Editing a minibinder against the pilus assembly protein CpaE

Target, CpaE from the Terrabacteria group: MIDLTLALQLRDAGLQWQPRSGDRFVVTSAELVDDVFHLADMVIEARELESGTIFAFNGTTEWALDSIAQEKTVWLPDEGQLRTALGRHFRSLSRDDAGFVVSLDDGAEFADRDPENAYARALLATLAHTAG

Starting binder: SRFVEEVISRLVEAALARFERRIRRNPERYARIDEDDLDYFRRELYRFADQVVEQFEDPEEFLASEDGVSQLSNVISLRLAMLILRILESQ

Modelled complex:
Amino acid sequence: MIDLTLALQLRDAGLQWQPRSGDRFVVTSAELVDDVFHLADMVIEARELESGTIFAFNGTTEWALDSIAQEKTVWLPDEGQLRTALGRHFRSLSRDDAGFVVSLDDGAEFADRDPENAYARALLATLAHTAG
Amino acid sequence: SRFVEEVISRLVEAALARFERRIRRNPERYARIDEDDLDYFRRELYRFADQVVEQFEDPEEFLASEDGVSQLSNVISLRLAMLILRILESQ
Repeated sequence: MIDLTLALQLRDAGLQWQPRSGDRFVVTSAELVDDVFHLADMVIEARELESGTIFAFNGTTEWALDSIAQEKTVWLPDEGQLRTALGRHFRSLSRDDAGFVVSLDDGAEFADRDPENAYARALLATLAHTAG
Repeated sequence: SRFVEEVISRLVEAALARFERRIRRNPERYARIDEDDLDYFRRELYRFADQVVEQFEDPEEFLASEDGVSQLSNVISLRLAMLILRILESQ
């Protein structure tokens, strides 16, 4: 699973999140930051309100009071989601004795023992270039 | 059904037990949550879990799978988290 520090850096670098069923996230509260949750069709779904996107529970009669604003959460993208976000910049994933290496089309390489973190480091570099 | 009620009970009480352990580890952080709040959380989690499973055409089949149990556990835990935050963030 992606490190929370990298997920926060991706958010701050402008990674866009359109919430979908199965997406994993943490709630940005000191009491809850260690707990990982996920969206699930028919159980907890994203809803668009005038004030923003909320995560609402199906099966509650007071969902407007029993929801959480998307801004209070941080997305934990998985390996496939990170690779998709890299898009055409992604060249390859390789493995050696030390871990995983993500290579981009400009020749840059990003290594980590966790492939999700290697993808996240590559994406972070890409977002920095796009912003510049 | 008795199977559904037993799964719900197991998941709700597990979530509350984890939270009560968290209170014991950090009582100052959770000082605003009292026994009346815990009683309310328990009642609300049971009511909520019942409503969630009622959305499925076959609740027993849903909860017979590891995936269904995991989904219910996830949503119960998130519901509890929001109940806690409502108290801790209220002024």

All structures and binding effects here are predictions from modelled interfaces, not measurements.

Round 1. Q: In the binder, Q51 (helix 2) touches target G59. On helix 4, Q71 grazes target H38, V75 meets target V43 and F57, and M82 lies against target F57 and I68. Do Q51→R, Q71→Y, V75→R and M82→K compromise binding? A: Yes, predicted binding suffers badly, and the starting design stays. No reliable complex emerges, perhaps because charges replace nonpolar side chains on a hydrophobic patch.

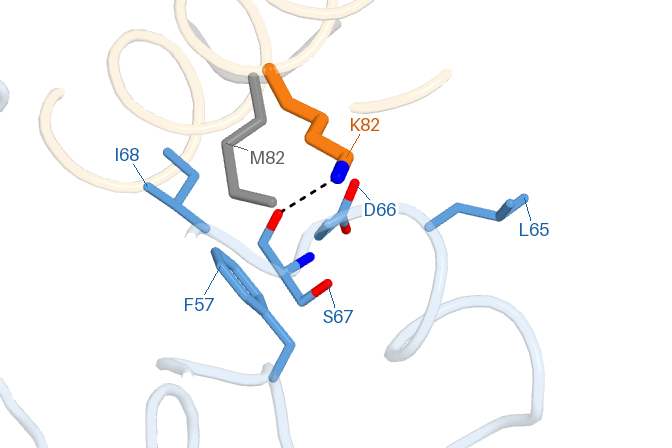
M82→K beside target F57, D66 and I68, with the old side chain gray, the new orange and target residues blue. Each close-up shows one of several predicted models, with close polar atoms joined by dashes; a bond that most other predictions lack is treated as absent in the text.

Round 2. Q: Binder F48 (helix 2) rests on target F57, and S77 (helix 4) skims target F37. Are F48→I and S77→Y beneficial, detrimental or neutral? A: Highly beneficial in the model, and both carry forward. I48 reaches target F57, T60 and D66, while Y77 covers target D35 and F37. Binder R18 and R47 gain salt bridges to target D35 and D66, respectively. Broader coverage probably helps, though neither edit is tested alone.

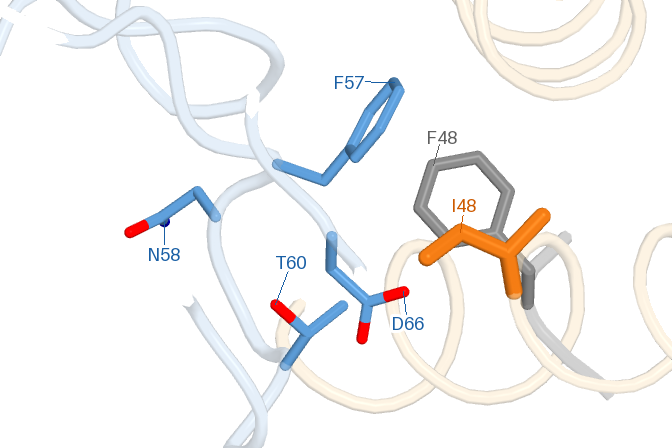
F48→I beside target F57, T60 and D66.

Round 3. Q: Binder I48 touches target F57, T60 and D66, and V75 touches target I44 and F57. What happens to affinity with I48→F and V75→R? A: Predicted affinity falls far below that of the best design so far. The binder finds no dependable position, plausibly because arginine suits the nonpolar patch poorly and isoleucine's wider contacts are surrendered.

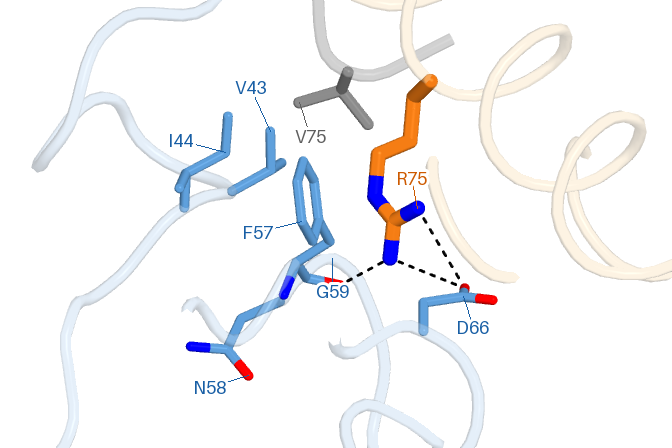
V75→R beside target V43, I44 and F57.

Round 4. Q: Binder loop residue R29 hydrogen-bonds to the target's A30 backbone and touches its E31, while I48 spans target F57, T60 and D66. Do R29→Y and I48→Q compromise binding? A: Yes, predicted binding weakens. Y29 keeps target E31 and hydrogen-bonds to target S29, but Q48 retains only target F57. Polar glutamine may fill this spot less snugly.

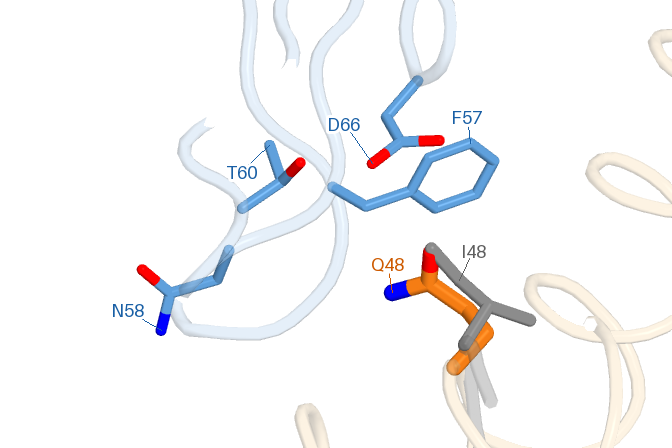
I48→Q beside target F57, T60 and D66.

Round 5. Q: Binder I48 meets target F57, and loop residue F56 meets target M42. On helix 4, N74 hydrogen-bonds to the target's H38 backbone and L85 touches target L32. Are I48→V, F56→D, N74→V and L85→M beneficial, detrimental or neutral? A: Severely detrimental, by prediction. No convincing complex forms. Valine's side chain cannot hydrogen-bond and aspartate is a poor partner for methionine, so either could contribute.

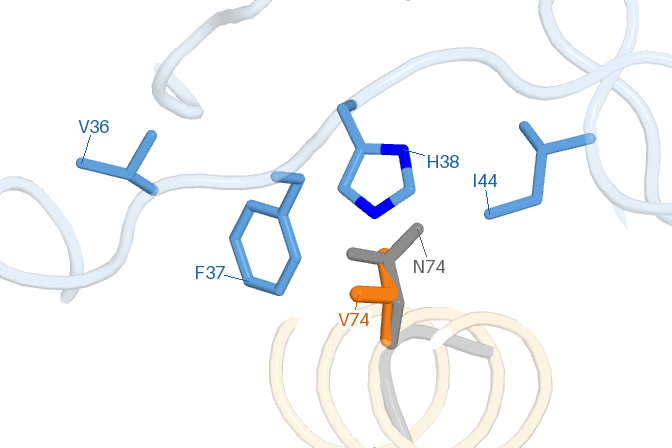
N74→V, overlaid on the earlier pose, near target F37 and H38.

Round 6. Q: Binder Q71 leans on target V43, and N74 bonds to the target's H38 backbone. What happens to affinity with Q71→M and N74→V? A: Computed affinity drops steeply. Placement is again uncertain, adding to the suspicion that asparagine's hydrogen bond helps align the binder on this target strand.

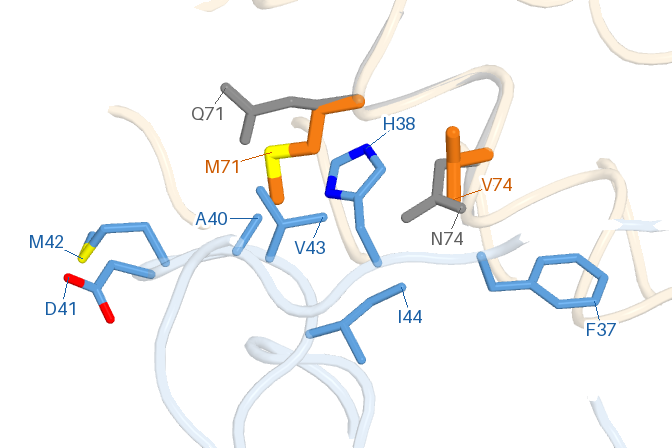
Q71→M and N74→V, overlaid on the earlier pose, near target H38 and V43.

Round 7. Q: On binder helix 2, R47 forms a salt bridge with target D66, and V52 brushes target V43, F57 and N58. Do R47→H and V52→Y compromise binding? A: Yes, severely, the model predicts. It yields no trustworthy arrangement. Mostly uncharged histidine probably forfeits the salt bridge, and tyrosine may crowd valine's space.

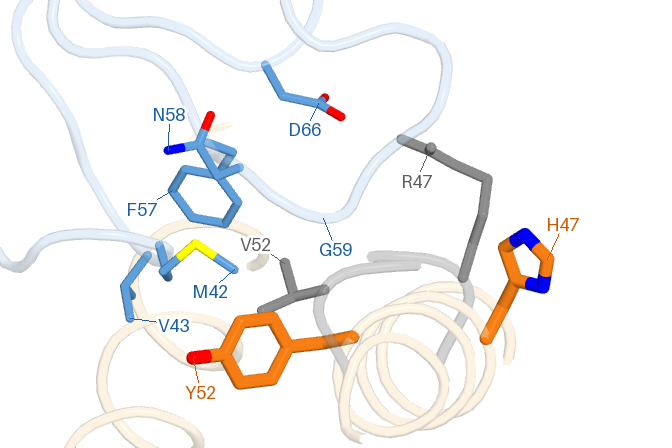
V52→Y and R47→H near target V43, F57 and D66.

Round 8. Q: Binder Q55 (helix 2) hydrogen-bonds to the target backbone at M42 and N58, and Q71 touches target V43. Are Q55→N and Q71→D beneficial, detrimental or neutral? A: Predicted to be beneficial, so both join the best design so far. N55 loses those bonds but still touches target G59. D71 keeps target V43 and adds a hydrogen bond to target H38, while binder F56 and F62 settle against V43 too. These gains seem to outweigh the losses.

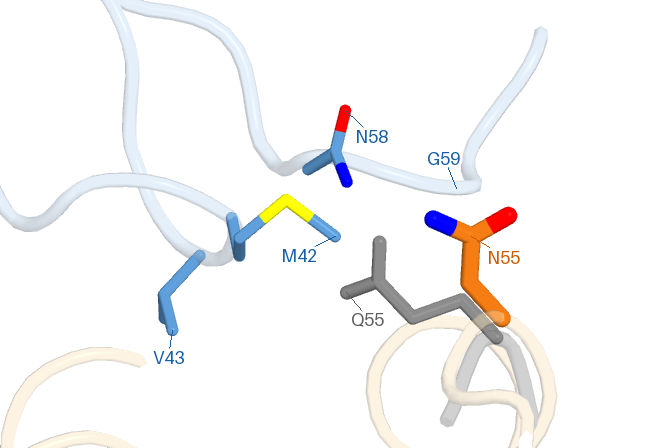
Q55→N beside target M42, N58 and G59.

Round 9. Q: The binder's terminal S1 has no lasting target contact, and R86 (helix 4) only grazes target L65. What happens to affinity with S1→N and R86→E? A: Predicted affinity holds about steady, and the edits are not kept. Neither new residue engages the target consistently, which may be why even a charge reversal is tolerated.

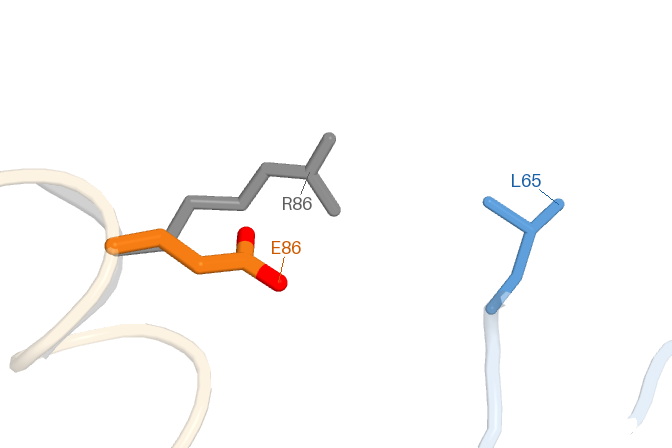
R86→E near target L65.

Round 10. Q: Binder V75 sits against target V43, I44 and F57, and Y77 against target D35 and F37. Do V75→R and Y77→S compromise binding? A: Yes, modelled binding is much weaker. R75 bonds to the target's N58 backbone and pairs with its D66, but leaves its I44. S77 hardly reaches target F37, and binder R18 loses its salt bridge. The new polar contacts apparently cannot repay these losses.

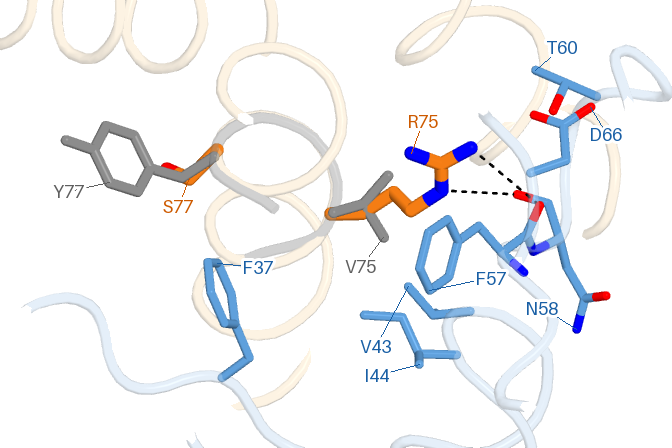
V75→R and Y77→S near target F37, I44, F57 and D66.

Round 11. Q: Binder V75 occupies that same nonpolar patch, while E89 (helix 4) has no regular target partner. Are V75→H and E89→Q beneficial, detrimental or neutral? A: Strongly detrimental in the prediction. H75 loses target I44, Q89 merely skims target E31, and binder I48 slips off target F57 and T60. A larger, more polar residue at 75 may disturb the neighboring fit.

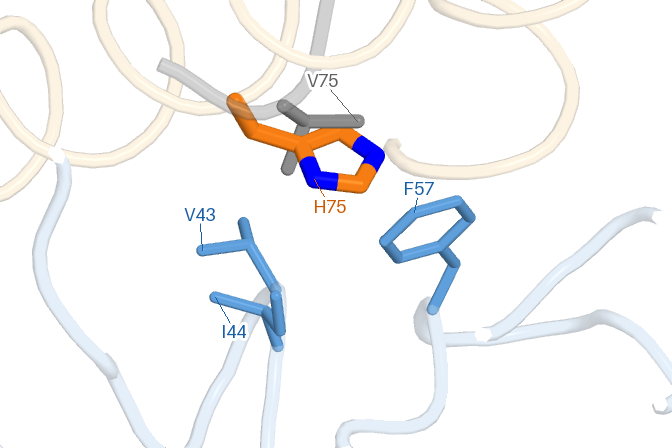
V75→H beside target V43, I44 and F57.

Round 12. Q: Binder R47 pairs with target D66, and F56 covers target M42 and V43. What happens to affinity with R47→H and F56→E? A: Expected affinity falls sharply. Neither replacement stays in contact with the target, suggesting that the salt bridge, the aromatic cover or both matter.

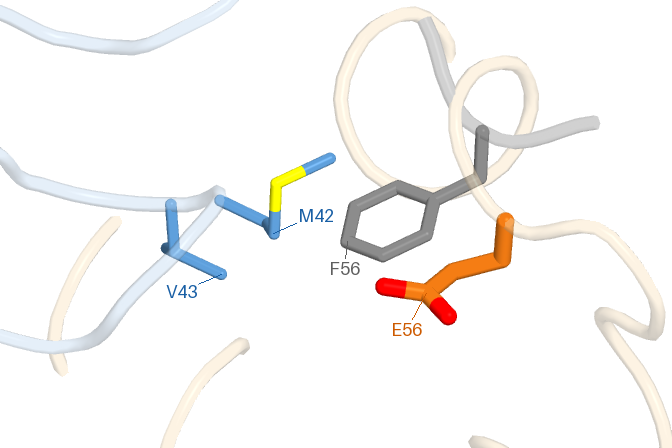
F56→E beside target M42 and V43.

Round 13. Q: Binder F62 (helix 3) touches target V43, while N74 nestles against target F37 and bonds to the H38 backbone. Do F62→V and N74→F compromise binding? A: Yes, predicted binding is far poorer. No credible docking results. Phenylalanine at 74 likely adds unwelcome bulk while removing the hydrogen bond, and valine at 62 may fall short of the target.

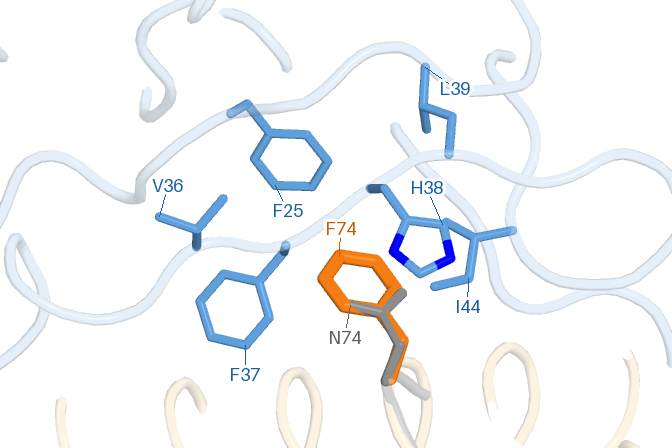
N74→F, overlaid on the earlier pose, near target F37 and H38.

Round 14. Q: Binder loop residue Y30 touches target E31, and M82 meets target F57, D66 and S67. Are Y30→K and M82→Y beneficial, detrimental or neutral? A: Very detrimental, as computed. K30 makes no stable contact. Y82 hydrogen-bonds to target D66 and the L65 backbone but abandons target F57. Flexible methionine may fit there better than a rigid ring, though the loop edit could share the blame.

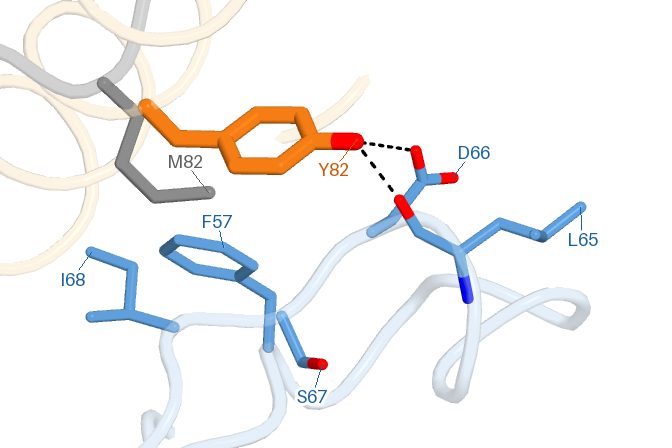
M82→Y beside target F57, L65 and D66.

Round 15. Q: Along binder helix 4, D71 bonds to target H38, Y77 covers target D35 and F37, L78 meets target F25, F37 and F57, and L85 touches target S29 and L32. What happens to affinity with D71→T, Y77→W, L78→E and L85→P? A: Predicted affinity plunges. The model cannot place the binder with confidence. Likely causes include a charge among aromatic rings and a proline distorting the helix.

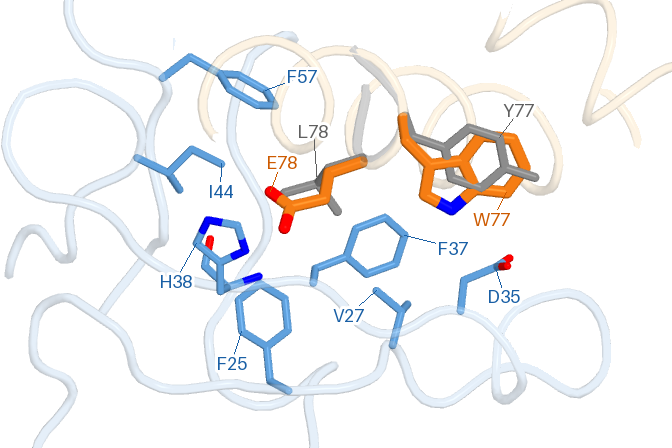
L78→E and Y77→W, overlaid on the earlier pose, near target F25, F37 and F57.

Round 16. Q: Binder R22 (helix 1) pairs with target D35 and bonds to the target's E31 backbone. F62 touches target V43, and A81 (helix 4) and L85 touch target L32. Do R22→Q, F62→Y, A81→H and L85→I compromise binding? A: No, they strengthen predicted binding, and all carry forward. H81 fits against target V27, L32 and F37 and hydrogen-bonds to the L32 backbone. Q22 disengages, Y62 shifts to target M42, and I85 keeps only target S29. Histidine's longer reach is a plausible cause, but its effect is not isolated.

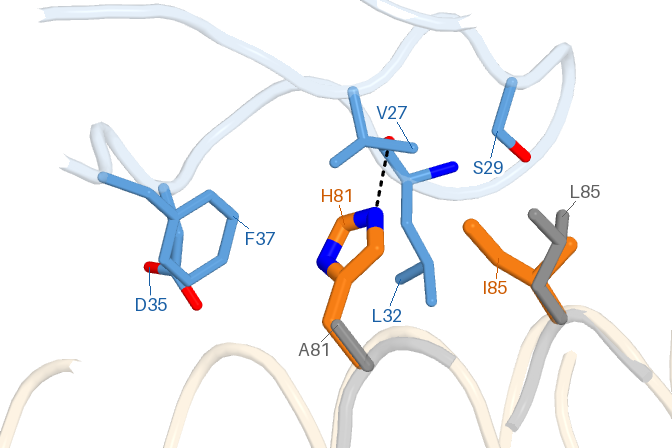
A81→H and L85→I near target V27, S29, L32 and F37.

Round 17. Q: On binder helix 4, R79 touches target F57, bonds to the target's L65 backbone and pairs with its D66, while I84 meets target L32. Are R79→V and I84→Q beneficial, detrimental or neutral? A: Detrimental, according to the model. V79 keeps only target F57, and Q84 scarcely reaches target L32. Both arginine's polar links and isoleucine's nonpolar contact may be missed.

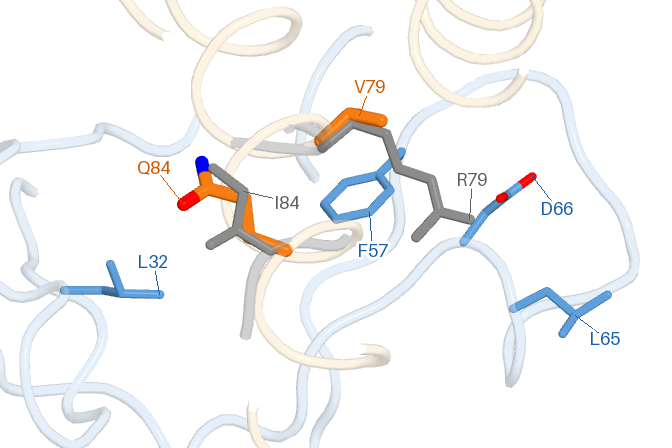
R79→V and I84→Q near target L32, F57, L65 and D66.

Round 18. Q: Binder Y30 touches target L32, and N55 touches target N58 and G59. Binder I85 rests on target S29, to which binder E89 hydrogen-bonds. What happens to affinity with Y30→V, N55→Y, I85→F and E89→H? A: Modelled affinity falls a long way. V30 detaches, Y55 keeps only target G59, F85 stays on target S29, and H89 bonds to target E31. These modest shifts do not clearly explain so large a drop.

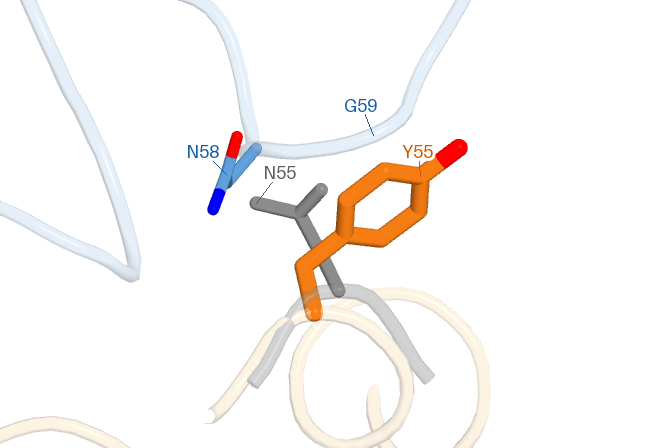
N55→Y beside target N58 and G59.

Round 19. Q: Binder R79 engages target F57, L65 and D66, and H81 engages target V27, L32 and F37. Do R79→W and H81→N compromise binding? A: Yes, predicted binding declines. W79 lies against target F57 and D66 without the salt bridge or backbone bond, and N81 makes only glancing contacts. Losing the charge at 79, the ring at 81 or both is the likely cost.

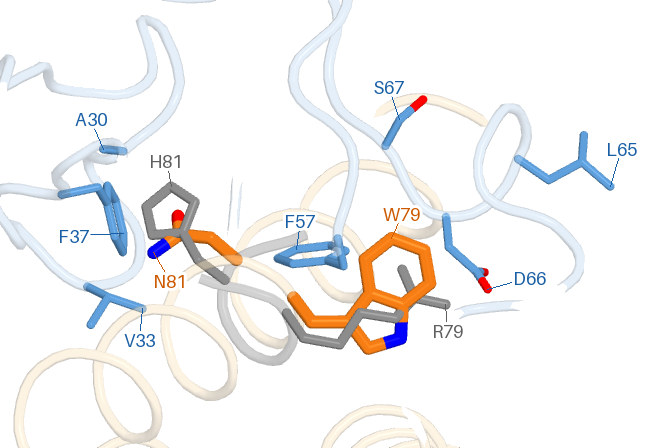
H81→N and R79→W near target F37, F57 and D66.

The best design overall comes from round 16 and is predicted to bind far better than the start. It carries R22→Q, F48→I, Q55→N, F62→Y, Q71→D, S77→Y, A81→H and L85→I.

Final binder: SRFVEEVISRLVEAALARFERQIRRNPERYARIDEDDLDYFRRELYRIADQVVENFEDPEEYLASEDGVSDLSNVIYLRLHMLIIRILESQ

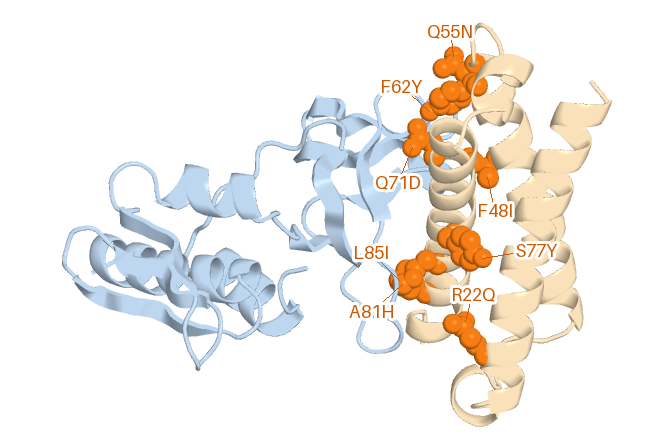
The final complex, with the target pale blue, the binder pale orange and side chains that differ from the start as orange spheres.

The predictions favor a nonpolar core on the target's strands. Binder I48, V75, L78 and M82 surround target F57, with compact, branched side chains apparently preferred at 48 and 75. Rings suit the flanks: binder F56 and Y62 by target M42, Y77 by target D35, and H81 against target V27, L32 and F37.

Around that core, they favor well-placed polar groups: binder D71 and N74 hydrogen-bonding to target H38, R47 and R79 pairing with target D66, and R18 with target D35. Binder positions 1 and 86 look tolerant.

Since edits always come in groups, individual effects remain inferences. Still, the predictions argue against charges at binder positions 56, 75, 78 and 82, bulky rings at 52, 75 and 82, proline in helix 4, and replacing N74, R47 or R79. Variants that gain polar bonds while giving up core nonpolar contacts fare poorly.